Target, a phage head morphogenesis protein of the SPP1 gp7 family from Ligilactobacillus ruminis: MPTLPAHPNCRCALSAYWKDEKSNVEVARLKRKKNTEKRVTINKEKQRKLIAEFRKNGGKVWQDAEAEAYLKKKGANAIVLSEDLIALKNKPTISEVLEELYHVKQFRDGKIDLTNVSRYKAEIEAQNYLLSVKNLYNIPKEEILETKANLQYWKERLKNEKNRNY

Starting antibody Fv: VH: QVQLVQSGAEVKKPGSSVKVSCKVSGGSSSRFALNWVRQAPGQGLEWMGRISLYAGFTNYAQKFQGRVTITADESTSTAYMELSSLRSEDTAVYYCARMGTRRTKNIWGQGTMVTVSS VL: DIQMTQSPSSLSASVGDRVTITCQASQDIGDSLNWYQHKPGKAPNLLISDATHLHTGVPSRFSGSGSGTHFTFTISSLQPEDIATYYCQHWDGPFRVTFGQGTKLEIK

A model of the two together, with the target as the first chain:
Amino acid sequence: MPTLPAHPNCRCALSAYWKDEKSNVEVARLKRKKNTEKRVTINKEKQRKLIAEFRKNGGKVWQDAEAEAYLKKKGANAIVLSEDLIALKNKPTISEVLEELYHVKQFRDGKIDLTNVSRYKAEIEAQNYLLSVKNLYNIPKEEILETKANLQYWKERLKNEKNRNY
Amino acid sequence: QVQLVQSGAEVKKPGSSVKVSCKVSGGSSSRFALNWVRQAPGQGLEWMGRISLYAGFTNYAQKFQGRVTITADESTSTAYMELSSLRSEDTAVYYCARMGTRRTKNIWGQGTMVTVSS
Amino acid sequence: DIQMTQSPSSLSASVGDRVTITCQASQDIGDSLNWYQHKPGKAPNLLISDATHLHTGVPSRFSGSGSGTHFTFTISSLQPEDIATYYCQHWDGPFRVTFGQGTKLEIK
């Protein structure tokens, strides 16, 4: 039984396709199953280093069993709850951590409002950031492929939103 | 500068409901979580709940679960706290607030006096 | 759930006195404890975050210390404008906020 994704800020490309039953949803689901042999997660020391600045500035990370249940309910791998609070799985991927920290920066820089256009632009910017640092952080190939898919998804959402407002 | 401006004082009868508004001016409410905190006469600060608009995330204190509803209207940058089945002990000043952290300034609304009396 | 217990519940002191307020957490919370000042007729104001860090503009007579389960808030030389109720505050889990009962400070 597929789980419908609902998270607007951090989105697995595979989750997005379950809304469109016929087309690429079935192909994406099969591809996702092949790629779910092993999520490459980062160890606690690497996590601690990545989020150290966030915590030093008063940021809180919600990462317990309740956080995982919440993320599962929302169909998301990570969520920015506020400029000072992020939710992560207990064993996140490096892309999940980097993306949420980038969204925190976007919030702090005043780049986020609640319009769909602003949200879609912010998501596009976050995916482009991940691609730009892929070699710096040795981001796994599977995550790079997901980031490229997410980038296309958000570009399509932005294009459709502009056409809707004619 | 971000400010939180609350609706005015209210007098309510027991059994009724009250809905207090909190408008974010000088910025967007989606930037931070809004908390609702009350203080009854002679009592301490009591957290009631929180909303995070960007994620659609709400939390309520267990004491108020079932009686409190916190919502927001993105188009007007306004959050609302509704407390139902009012009793005399709900007489208090109600605040909306951004709780401060090391990095972020605390921002509190001016407070809304709600008096529950027959 | 984490409980925050303040002591004393009220305190009367003279201008110039050193004032000490304590807060005890029911379990180890590291340094994740804040101190708020609530003056009559004003909104609550954050003075100290993460046990020891004074916010910008907070007078240096205010300080905080402690970690784990025991925390202390100190006013080194009480001033007339320090009349207020003081609260310790912690995030109870990732999303719930817990205040101590408060300490009402008055000038003799």
């Amino acid at each position: 039984m597929p789980t419908l994704p609902a998270h607007p800020n951090c989105r697995c490309a595979l989750s997005a396709y379950w809304k469109d039953e016929k087309s690429n949803v079935e192909v994406a689901r099969l591809k996702r199953k092949k790629n779910t042999e092993k999520r490459v997660t980062i160890n606690k020391e690497k996590q601690r280093k990545l989020i150290a600045e966030f915590r030093k500035n008063g940021g809180k990370v919600w990462q317990d069993a309740e956080a995982e249940a919440y993320l599962k309910k929302k169909g998301a791998n990570a969520i920015v709850l506020s400029e000072d609070l992020i939710a992560l799985k207990n064993k996140p991927t490096i892309s999940e951590v980097l993306e949420e920290l980038y969204h925190v920066k976007q919030f702090r820089d005043g780049k986020i409002d609640l319009t769909n256009v602003s949200r879609y632009k912010a998501e596009i910017e976050a995916q482009n950031y991940l691609l730009s640092v892929k070699n710096l952080y040795n981001i796994p190939k599977e995550e790079i492929l997901e980031t490229k898919a997410n980038l296309q998804y958000w570009k399509e959402r932005l294009k459709n939103e502009k056409n809707r407002n004619y | 500068q971000v400010q939180l401006v609350q609706s005015g004082a209210e007098v309510k009868k027991p059994g009724s409901s009250v809905k207090v508004s909190c408008k974010v001016s000088g910025g967007s409410s989606s930037r931070f979580a809004l908390n609702w905190v009350r203080q009854a006469p002679g009592q301490g600060l009591e957290w009631m709940g929180r909303i995070s608009l960007y994620a659609g995330f709400t939390n309520y204190a267990q004491k108020f679960q079932g009686r409190v509803t916190i919502t927001a209207d993105e188009s007007t940058s306004t959050a609302y706290m509704e407390l139902s089945s009012l009793r005399s002990e709900d007489t208090a000043v109600y605040y909306c607030a951004r709780m401060g952290t090391r990095r972020t300034k605390n921002i509190w609304g001016q407070g809304t006096m709600v008096t529950v009396s027959s | 759930d984490i409980q925050m217990t303040q002591s004393p519940s009220s305190l009367s002191a003279s201008v110039g006195d050193r004032v000490t307020i304590t807060c005890q957490a029911s379990q180890d919370i590291g340094d994740s404890l804040n101190w708020y000042q609530h003056k009559p007729g004003k909104a609550p104001n954050l003075l100290i975050s993460d046990a020891t860090h004074l916010h910008t503009g907070v007078p240096s007579r205010f300080s905080g210390s402690g970690s784990g389960t025991h925390f202390t808030f100190t006013i080194s030389s009480l001033q007339p404008e320090d009349i207020a109720t003081y609260y310790c505050q912690h995030w109870d889990g990732p999303f719930r906020v817990t205040f101590g009962q408060g300490t009402k400070l008055e000038i003799k």

Binder residues are marked HC or LC and numbered sequentially along each chain, and unmarked residues are the target's. The site covered strand residues Lys60, Trp62, Leu81, Ser82 and Leu85, the acidic loop pair Glu83 and Asp84, and a patch around Phe107, Ile112 and Leu114. All structures and outcomes came from computation, with no assay behind any verdict. Each candidate was built on the best design so far, called the reference.

## Candidate 1: HC 31 and 102

HC arginine 31 to glutamate came with HC arginine 102 to histidine. The first arginine had grazed Ser82, Glu83 and Phe107, and the second had hydrogen-bonded to the Lys56 backbone. The predicted effect on binding was unfavorable. No reliable pose emerged, so charge repulsion from Glu83 or loss of the backbone bond could only be suspected.

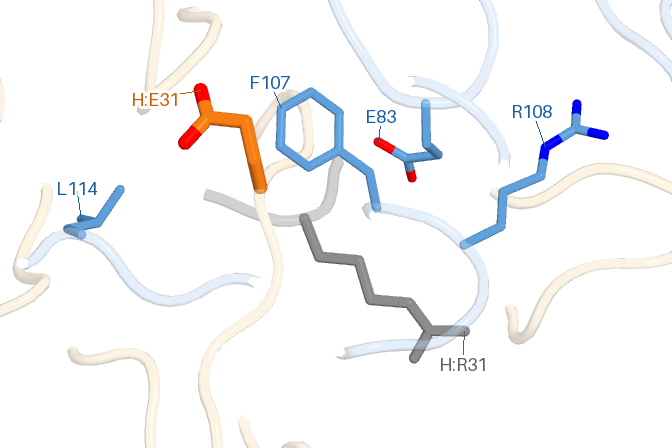
HC arginine 31 to glutamate near Glu83 and Phe107, with the old side chain gray, the new one orange and target residues blue. These views use one predicted model apiece and draw its polar contacts as dashes; only those that persist from model to model count as bonds in the text.

## Candidate 2: HC 31, 32 and 98

The changes were HC arginine 31 to asparagine, HC phenylalanine 32 to glutamine and HC arginine 98 to threonine. The first two residues had brushed Ser82 and Glu83, while HC Arg98 had formed a salt bridge with Glu83. Against the reference, this candidate likely lost on binding. Its pose was also uncertain. Removing two positive charges near an acidic loop may have hurt, but no change was isolated.

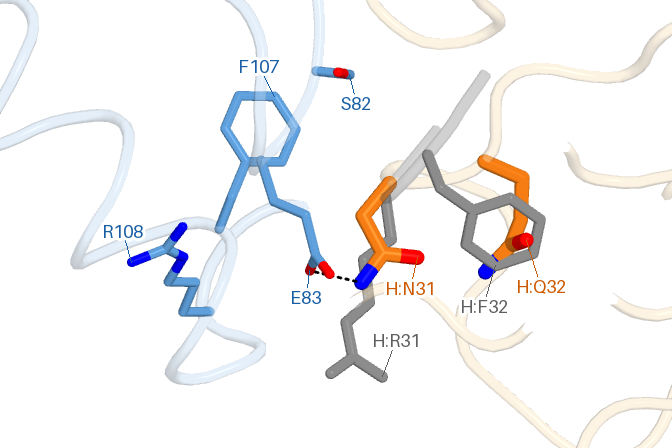
HC arginine 31 to asparagine and HC phenylalanine 32 to glutamine, near Ser82, Glu83 and Phe107.

## Candidate 3: LC 91

LC tryptophan 91 to histidine replaced a ring that lay against Lys60. Judged against the reference, it conferred greatly diminished predicted binding. The complex could not be placed with confidence. Tryptophan offers a broad face to a lysine's carbon chain and charged tip, which the smaller, more polar histidine probably could not match.

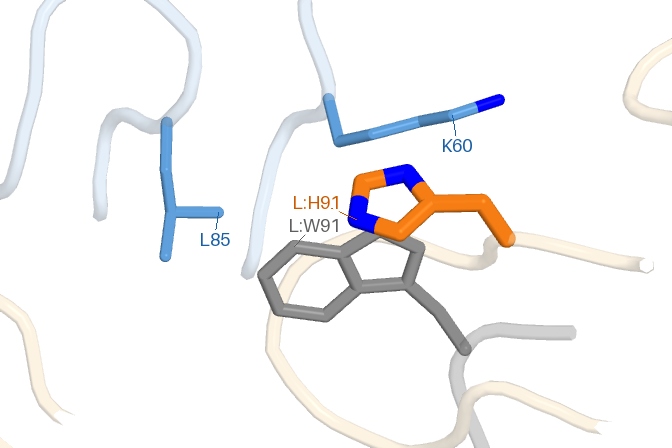
LC tryptophan 91 to histidine, with Lys60 and Leu85.

## Candidate 4: HC 31

HC arginine 31 to serine shortened the side chain that grazed Ser82, Glu83 and Phe107. It was predicted to make a better binder and became the reference. The serine packed against Glu83 and Phe107 and made a backbone-to-backbone hydrogen bond with Glu83, while HC Ser30 gained a bond to the Ile112 backbone. A small residue apparently let the loop settle closer.

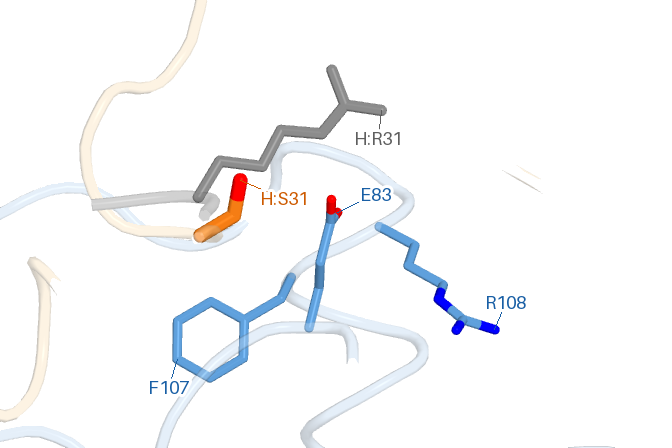
HC arginine 31 to serine, beside Glu83, Phe107 and Arg108.

## Candidate 5: HC 31 and 57

HC serine 31 to histidine was paired with HC phenylalanine 57 to leucine. The serine had held Glu83 and touched Phe107, and the phenylalanine had rested on Trp62, Tyr70 and Leu81. With both changes present, the modelled hold loosened. Leucine kept all three neighbors, but histidine kept only Phe107. That pointed toward crowding at HC 31, though losing the aromatic ring could also have mattered.

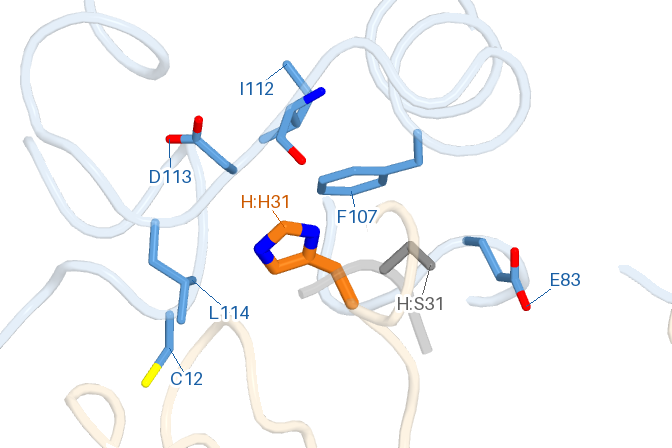
HC serine 31 to histidine, near Glu83, Phe107 and Ile112.

## Candidate 6: HC 101

HC threonine 101 to serine removed a methyl group from a residue touching Gly58. There was essentially no effect on predicted binding, and the reference stayed. Serine only skimmed Asn57 and Gly58, suggesting that the original packing had been worth little.

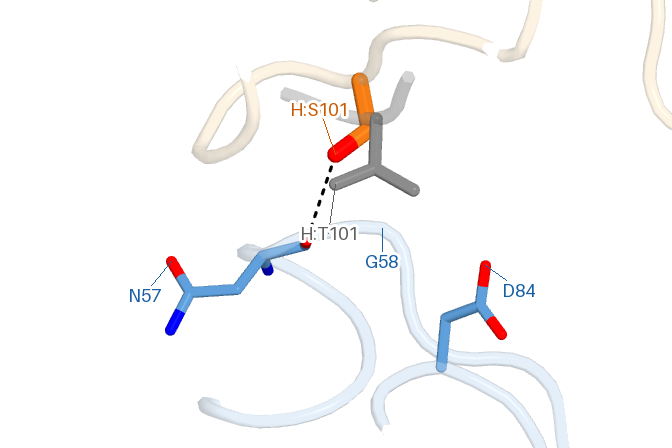
HC threonine 101 to serine, with Asn57, Gly58 and Asp84.

## Candidate 7: HC 103

HC arginine 103 to leucine replaced a residue that packed against Asn57 and Arg108, close to the latter's like charge. It likely tied with the reference on binding and was not kept. Leucine retained both contacts without the repulsion. Elsewhere, LC Trp91 gained a hydrogen bond with Lys60 and HC Tyr54 left Ser15, so gains and losses may have cancelled.

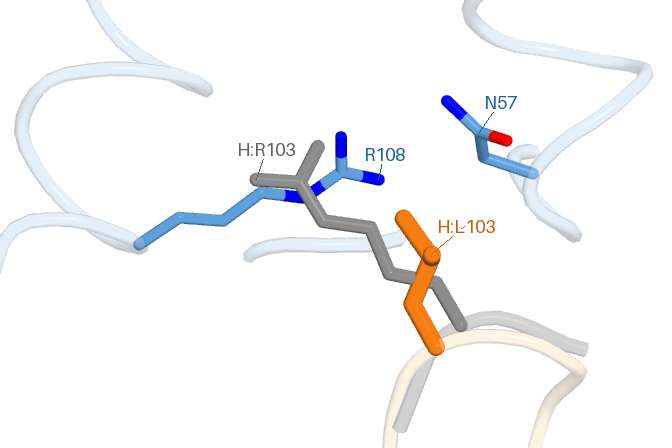
HC arginine 103 to leucine, beside Asn57 and Arg108.

## Candidate 8: HC 30 and 33

HC serine 30 to alanine accompanied HC alanine 33 to leucine. The serine had bonded to the Ile112 backbone, and the alanine had hardly reached Ser82. Together they conferred improved predicted binding, and both were carried forward.

HC Ala30 nestled against Ile112, Asp113 and Leu114, and HC Leu33 reached Ser82 and Leu85. HC Ser52 gained a bond to the Leu81 backbone, and HC Tyr54 engaged Arg119. Closer packing plausibly outweighed the loss of the salt bridge between HC Arg98 and Glu83, although neither change was tested alone.

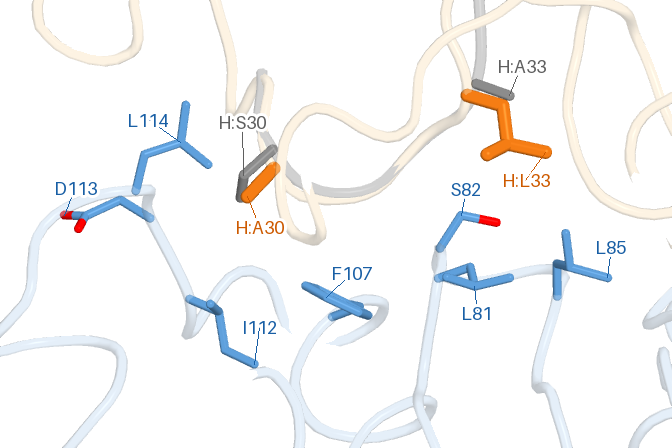
HC serine 30 to alanine and HC alanine 33 to leucine, with Ser82, Leu85, Ile112, Asp113 and Leu114.

## Candidate 9: HC 30 and LC 32

HC alanine 30 to lysine was combined with LC serine 32 to aspartate. The alanine had sat against Ile112, Asp113 and Leu114, and the serine had hydrogen-bonded to Lys60. The pair was predicted to leave a poorer binder. Aspartate did form a salt bridge with Lys60, but the new lysine touched only Leu114. HC Ser28 lost its bond to Ile112 and HC Tyr54 lost Arg119, suggesting that the long side chain unseated this region.

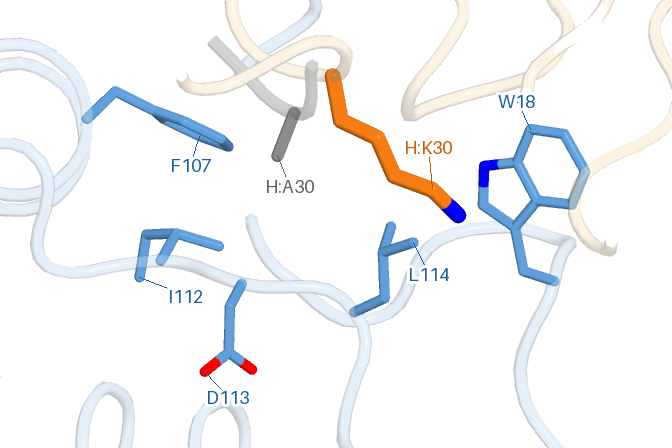
HC alanine 30 to lysine, near Ile112, Asp113 and Leu114.

## Candidate 10: HC 52, HC 57 and LC 32

This candidate carried HC serine 52 to phenylalanine, HC phenylalanine 57 to leucine and LC serine 32 to leucine. The serines had bonded to the Leu81 backbone and to Lys60, respectively, and HC Phe57 had touched Trp62 and Tyr70. With all three present, the computed hold loosened sharply.

Both hydrogen bonds gave way to packing contacts, and HC Leu57 kept only Tyr70. The pose shifted, pulling HC Ala30 off Asp113 and Leu114 and breaking HC Ser31's backbone bond with Glu83. Bulk at HC 52 was one plausible cause among the three.

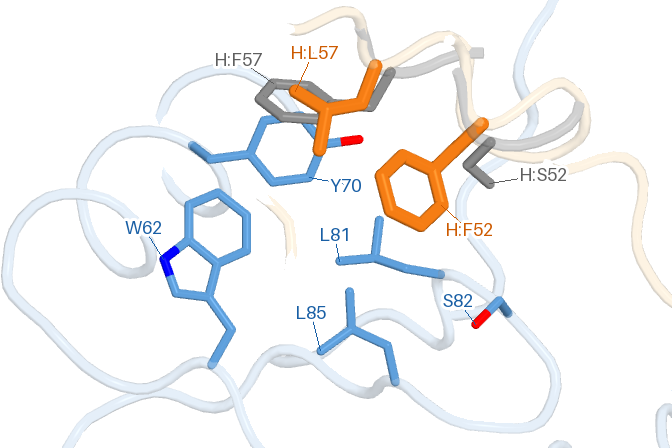
HC phenylalanine 57 to leucine and HC serine 52 to phenylalanine, with Trp62, Tyr70, Leu81, Ser82 and Leu85.

## Candidate 11: LC 95

LC phenylalanine 95 to leucine trimmed a residue touching Trp62, Leu81 and Leu85. The prediction for binding was favorable, making this the reference. Leucine retained only Trp62, so the contacts did not explain the gain.

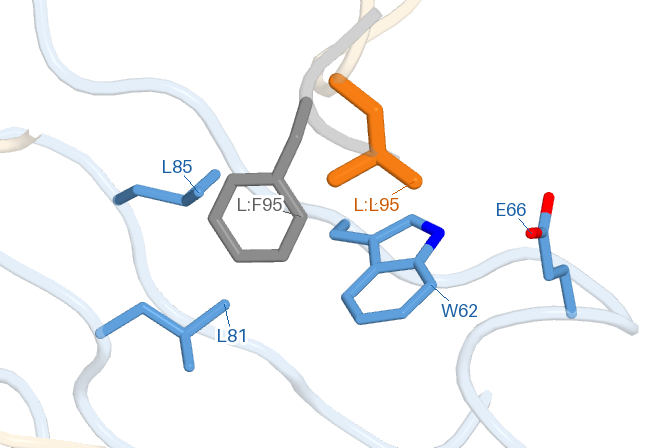
LC phenylalanine 95 to leucine, near Trp62, Leu81 and Leu85.

## Candidate 12: LC 94 and 95

LC proline 94 to methionine came with LC leucine 95 to phenylalanine. Both old residues had touched Trp62, and the proline had also met Leu85. Against the reference, the pair likely lost on binding. Methionine kept proline's partners, but the restored phenylalanine found no consistent contact. HC Leu33 lost Leu85, though LC Asp50 gained a salt bridge with Lys60. The result fitted the preference for leucine at LC 95, leaving methionine's role unclear.

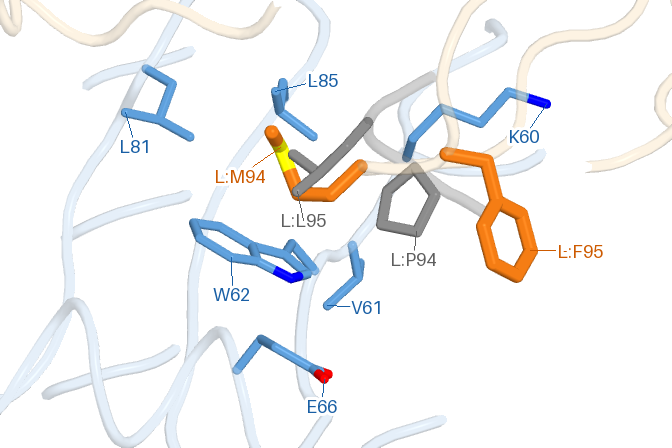
LC proline 94 to methionine and LC leucine 95 to phenylalanine, with Trp62 and Leu85.

## Candidate 13: HC 99, HC 104 and LC 94

The changes were HC methionine 99 to leucine, HC threonine 104 to leucine and LC proline 94 to serine. The methionine had lacked a stable target contact, the threonine had skimmed Glu83 and Asp84, and the proline had packed against Trp62 and Leu85. The set conferred improved predicted binding and became the reference.

HC Leu104 packed against Glu83, HC Leu99 still made no lasting contact, and LC Ser94 just brushed Trp62 and Asp64. HC Ser31 added a hydrogen bond to Glu83 and HC Arg103 formed a salt bridge with Asp84, while LC Ser32 lost its bond to Lys60. A better grip on the acidic loop probably helped, but no single change could be credited.

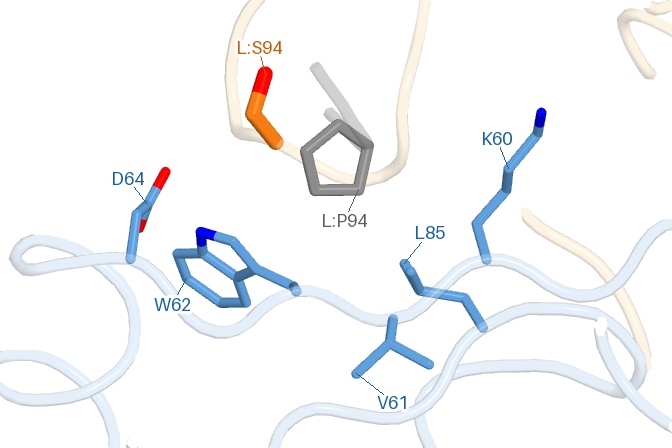
LC proline 94 to serine, near Trp62, Asp64 and Leu85.

## Candidate 14: HC 101

HC threonine 101 to serine was tried again, with the threonine now packing against Asp84 and hydrogen-bonding to it. Predicted binding was about unchanged, so threonine stayed. Serine kept the bond without the packing, again suggesting that the methyl group was dispensable.

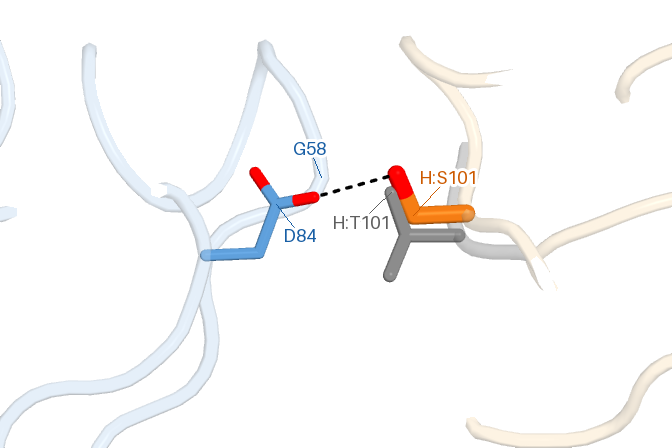
HC threonine 101 to serine, with Gly58 and Asp84.

## Candidate 15: HC 32 and 54

HC phenylalanine 32 to glutamate was paired with HC tyrosine 54 to arginine. The phenylalanine had grazed Ser82 and Glu83, while the tyrosine had packed against Phe107, Ile112, Leu114 and Arg119. With both present, the modelled hold loosened greatly.

Glutamate found no steady partner, and arginine kept only Leu114. The pose moved, breaking the bonds from HC Ser28 to Ile112 and from HC Ser31 to the Glu83 backbone. Each new charge had a like charge in the vicinity, and the largely hydrophobic patch had lost its ring, so either change could have been responsible.

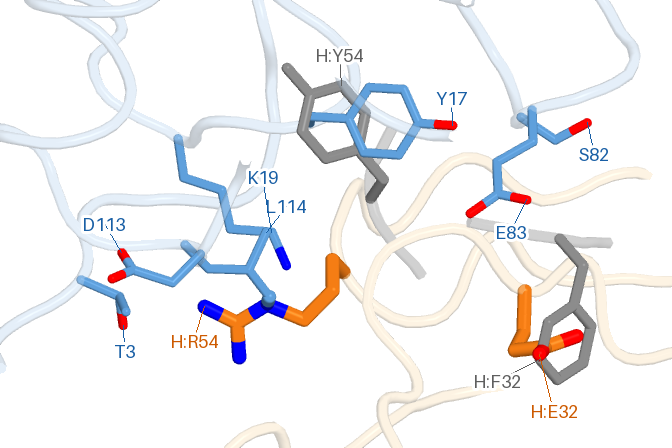
HC tyrosine 54 to arginine and HC phenylalanine 32 to glutamate, with Ser82, Glu83, Asp113 and Leu114.

## Candidate 16: LC 91

LC tryptophan 91 to isoleucine replaced the ring resting on Lys60 and Leu85. The predicted effect on binding was unfavorable. Isoleucine scarcely reached Lys60, and LC Asp50 lost its salt bridge to that lysine, despite a new bond from LC Ser94 to Glu66. Taken with the histidine result, this suggested that the position needed a large aromatic face.

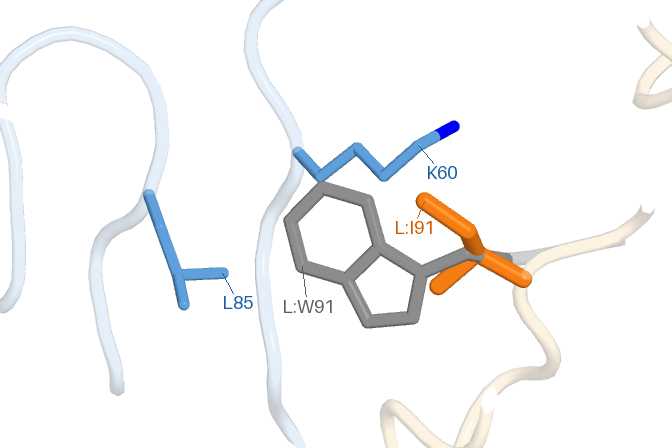
LC tryptophan 91 to isoleucine, with Lys60 and Leu85.

## The resulting design

Candidate 13 was the best overall, with a confidently modelled interface and far better predicted binding than the start. It carried HC Ala30, HC Ser31, HC Leu33, HC Leu99, HC Leu104, LC Ser94 and LC Leu95.

Final sequence: VH: QVQLVQSGAEVKKPGSSVKVSCKVSGGSSASFLLNWVRQAPGQGLEWMGRISLYAGFTNYAQKFQGRVTITADESTSTAYMELSSLRSEDTAVYYCARLGTRRLKNIWGQGTMVTVSS VL: DIQMTQSPSSLSASVGDRVTITCQASQDIGDSLNWYQHKPGKAPNLLISDATHLHTGVPSRFSGSGSGTHFTFTISSLQPEDIATYYCQHWDGSLRVTFGQGTKLEIK

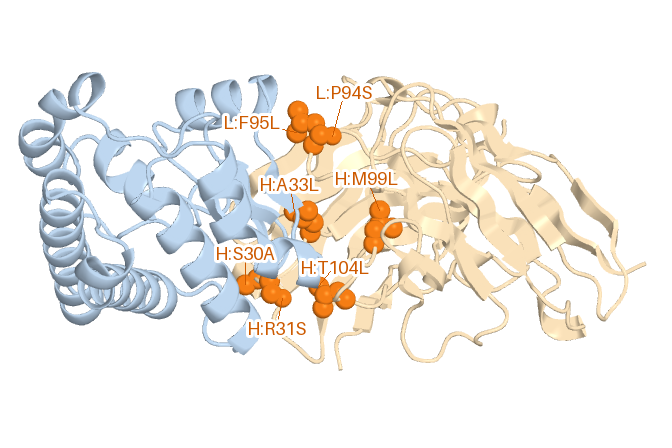
The whole final complex, with the target pale blue, the binder pale orange and side chains that differ from the start as orange spheres.

The predictions favored small residues at HC 30 and HC 31, lying close to Asp113, Leu114 and the Glu83 backbone. The clearest single-change evidence supported serine at HC 31, tryptophan at LC 91 over Lys60, and leucine at LC 95 beside Trp62.

With less certainty, they favored aromatics at HC 54 on the Phe107 patch and at HC 57 against Trp62 and Tyr70, leucine at HC 33 reaching Leu85, and serine at HC 52 bonding to the Leu81 backbone. The acidic loop was met by leucine at HC 104, either threonine or serine at HC 101, and arginine at HC 103, although leucine had tied there before the salt bridges formed.

The things to avoid, going by these predictions, were shrinking LC Trp91 and, on evidence mostly from combined changes, adding bulk at HC 30, 31 or 52 or placing charges at HC 32 and 54.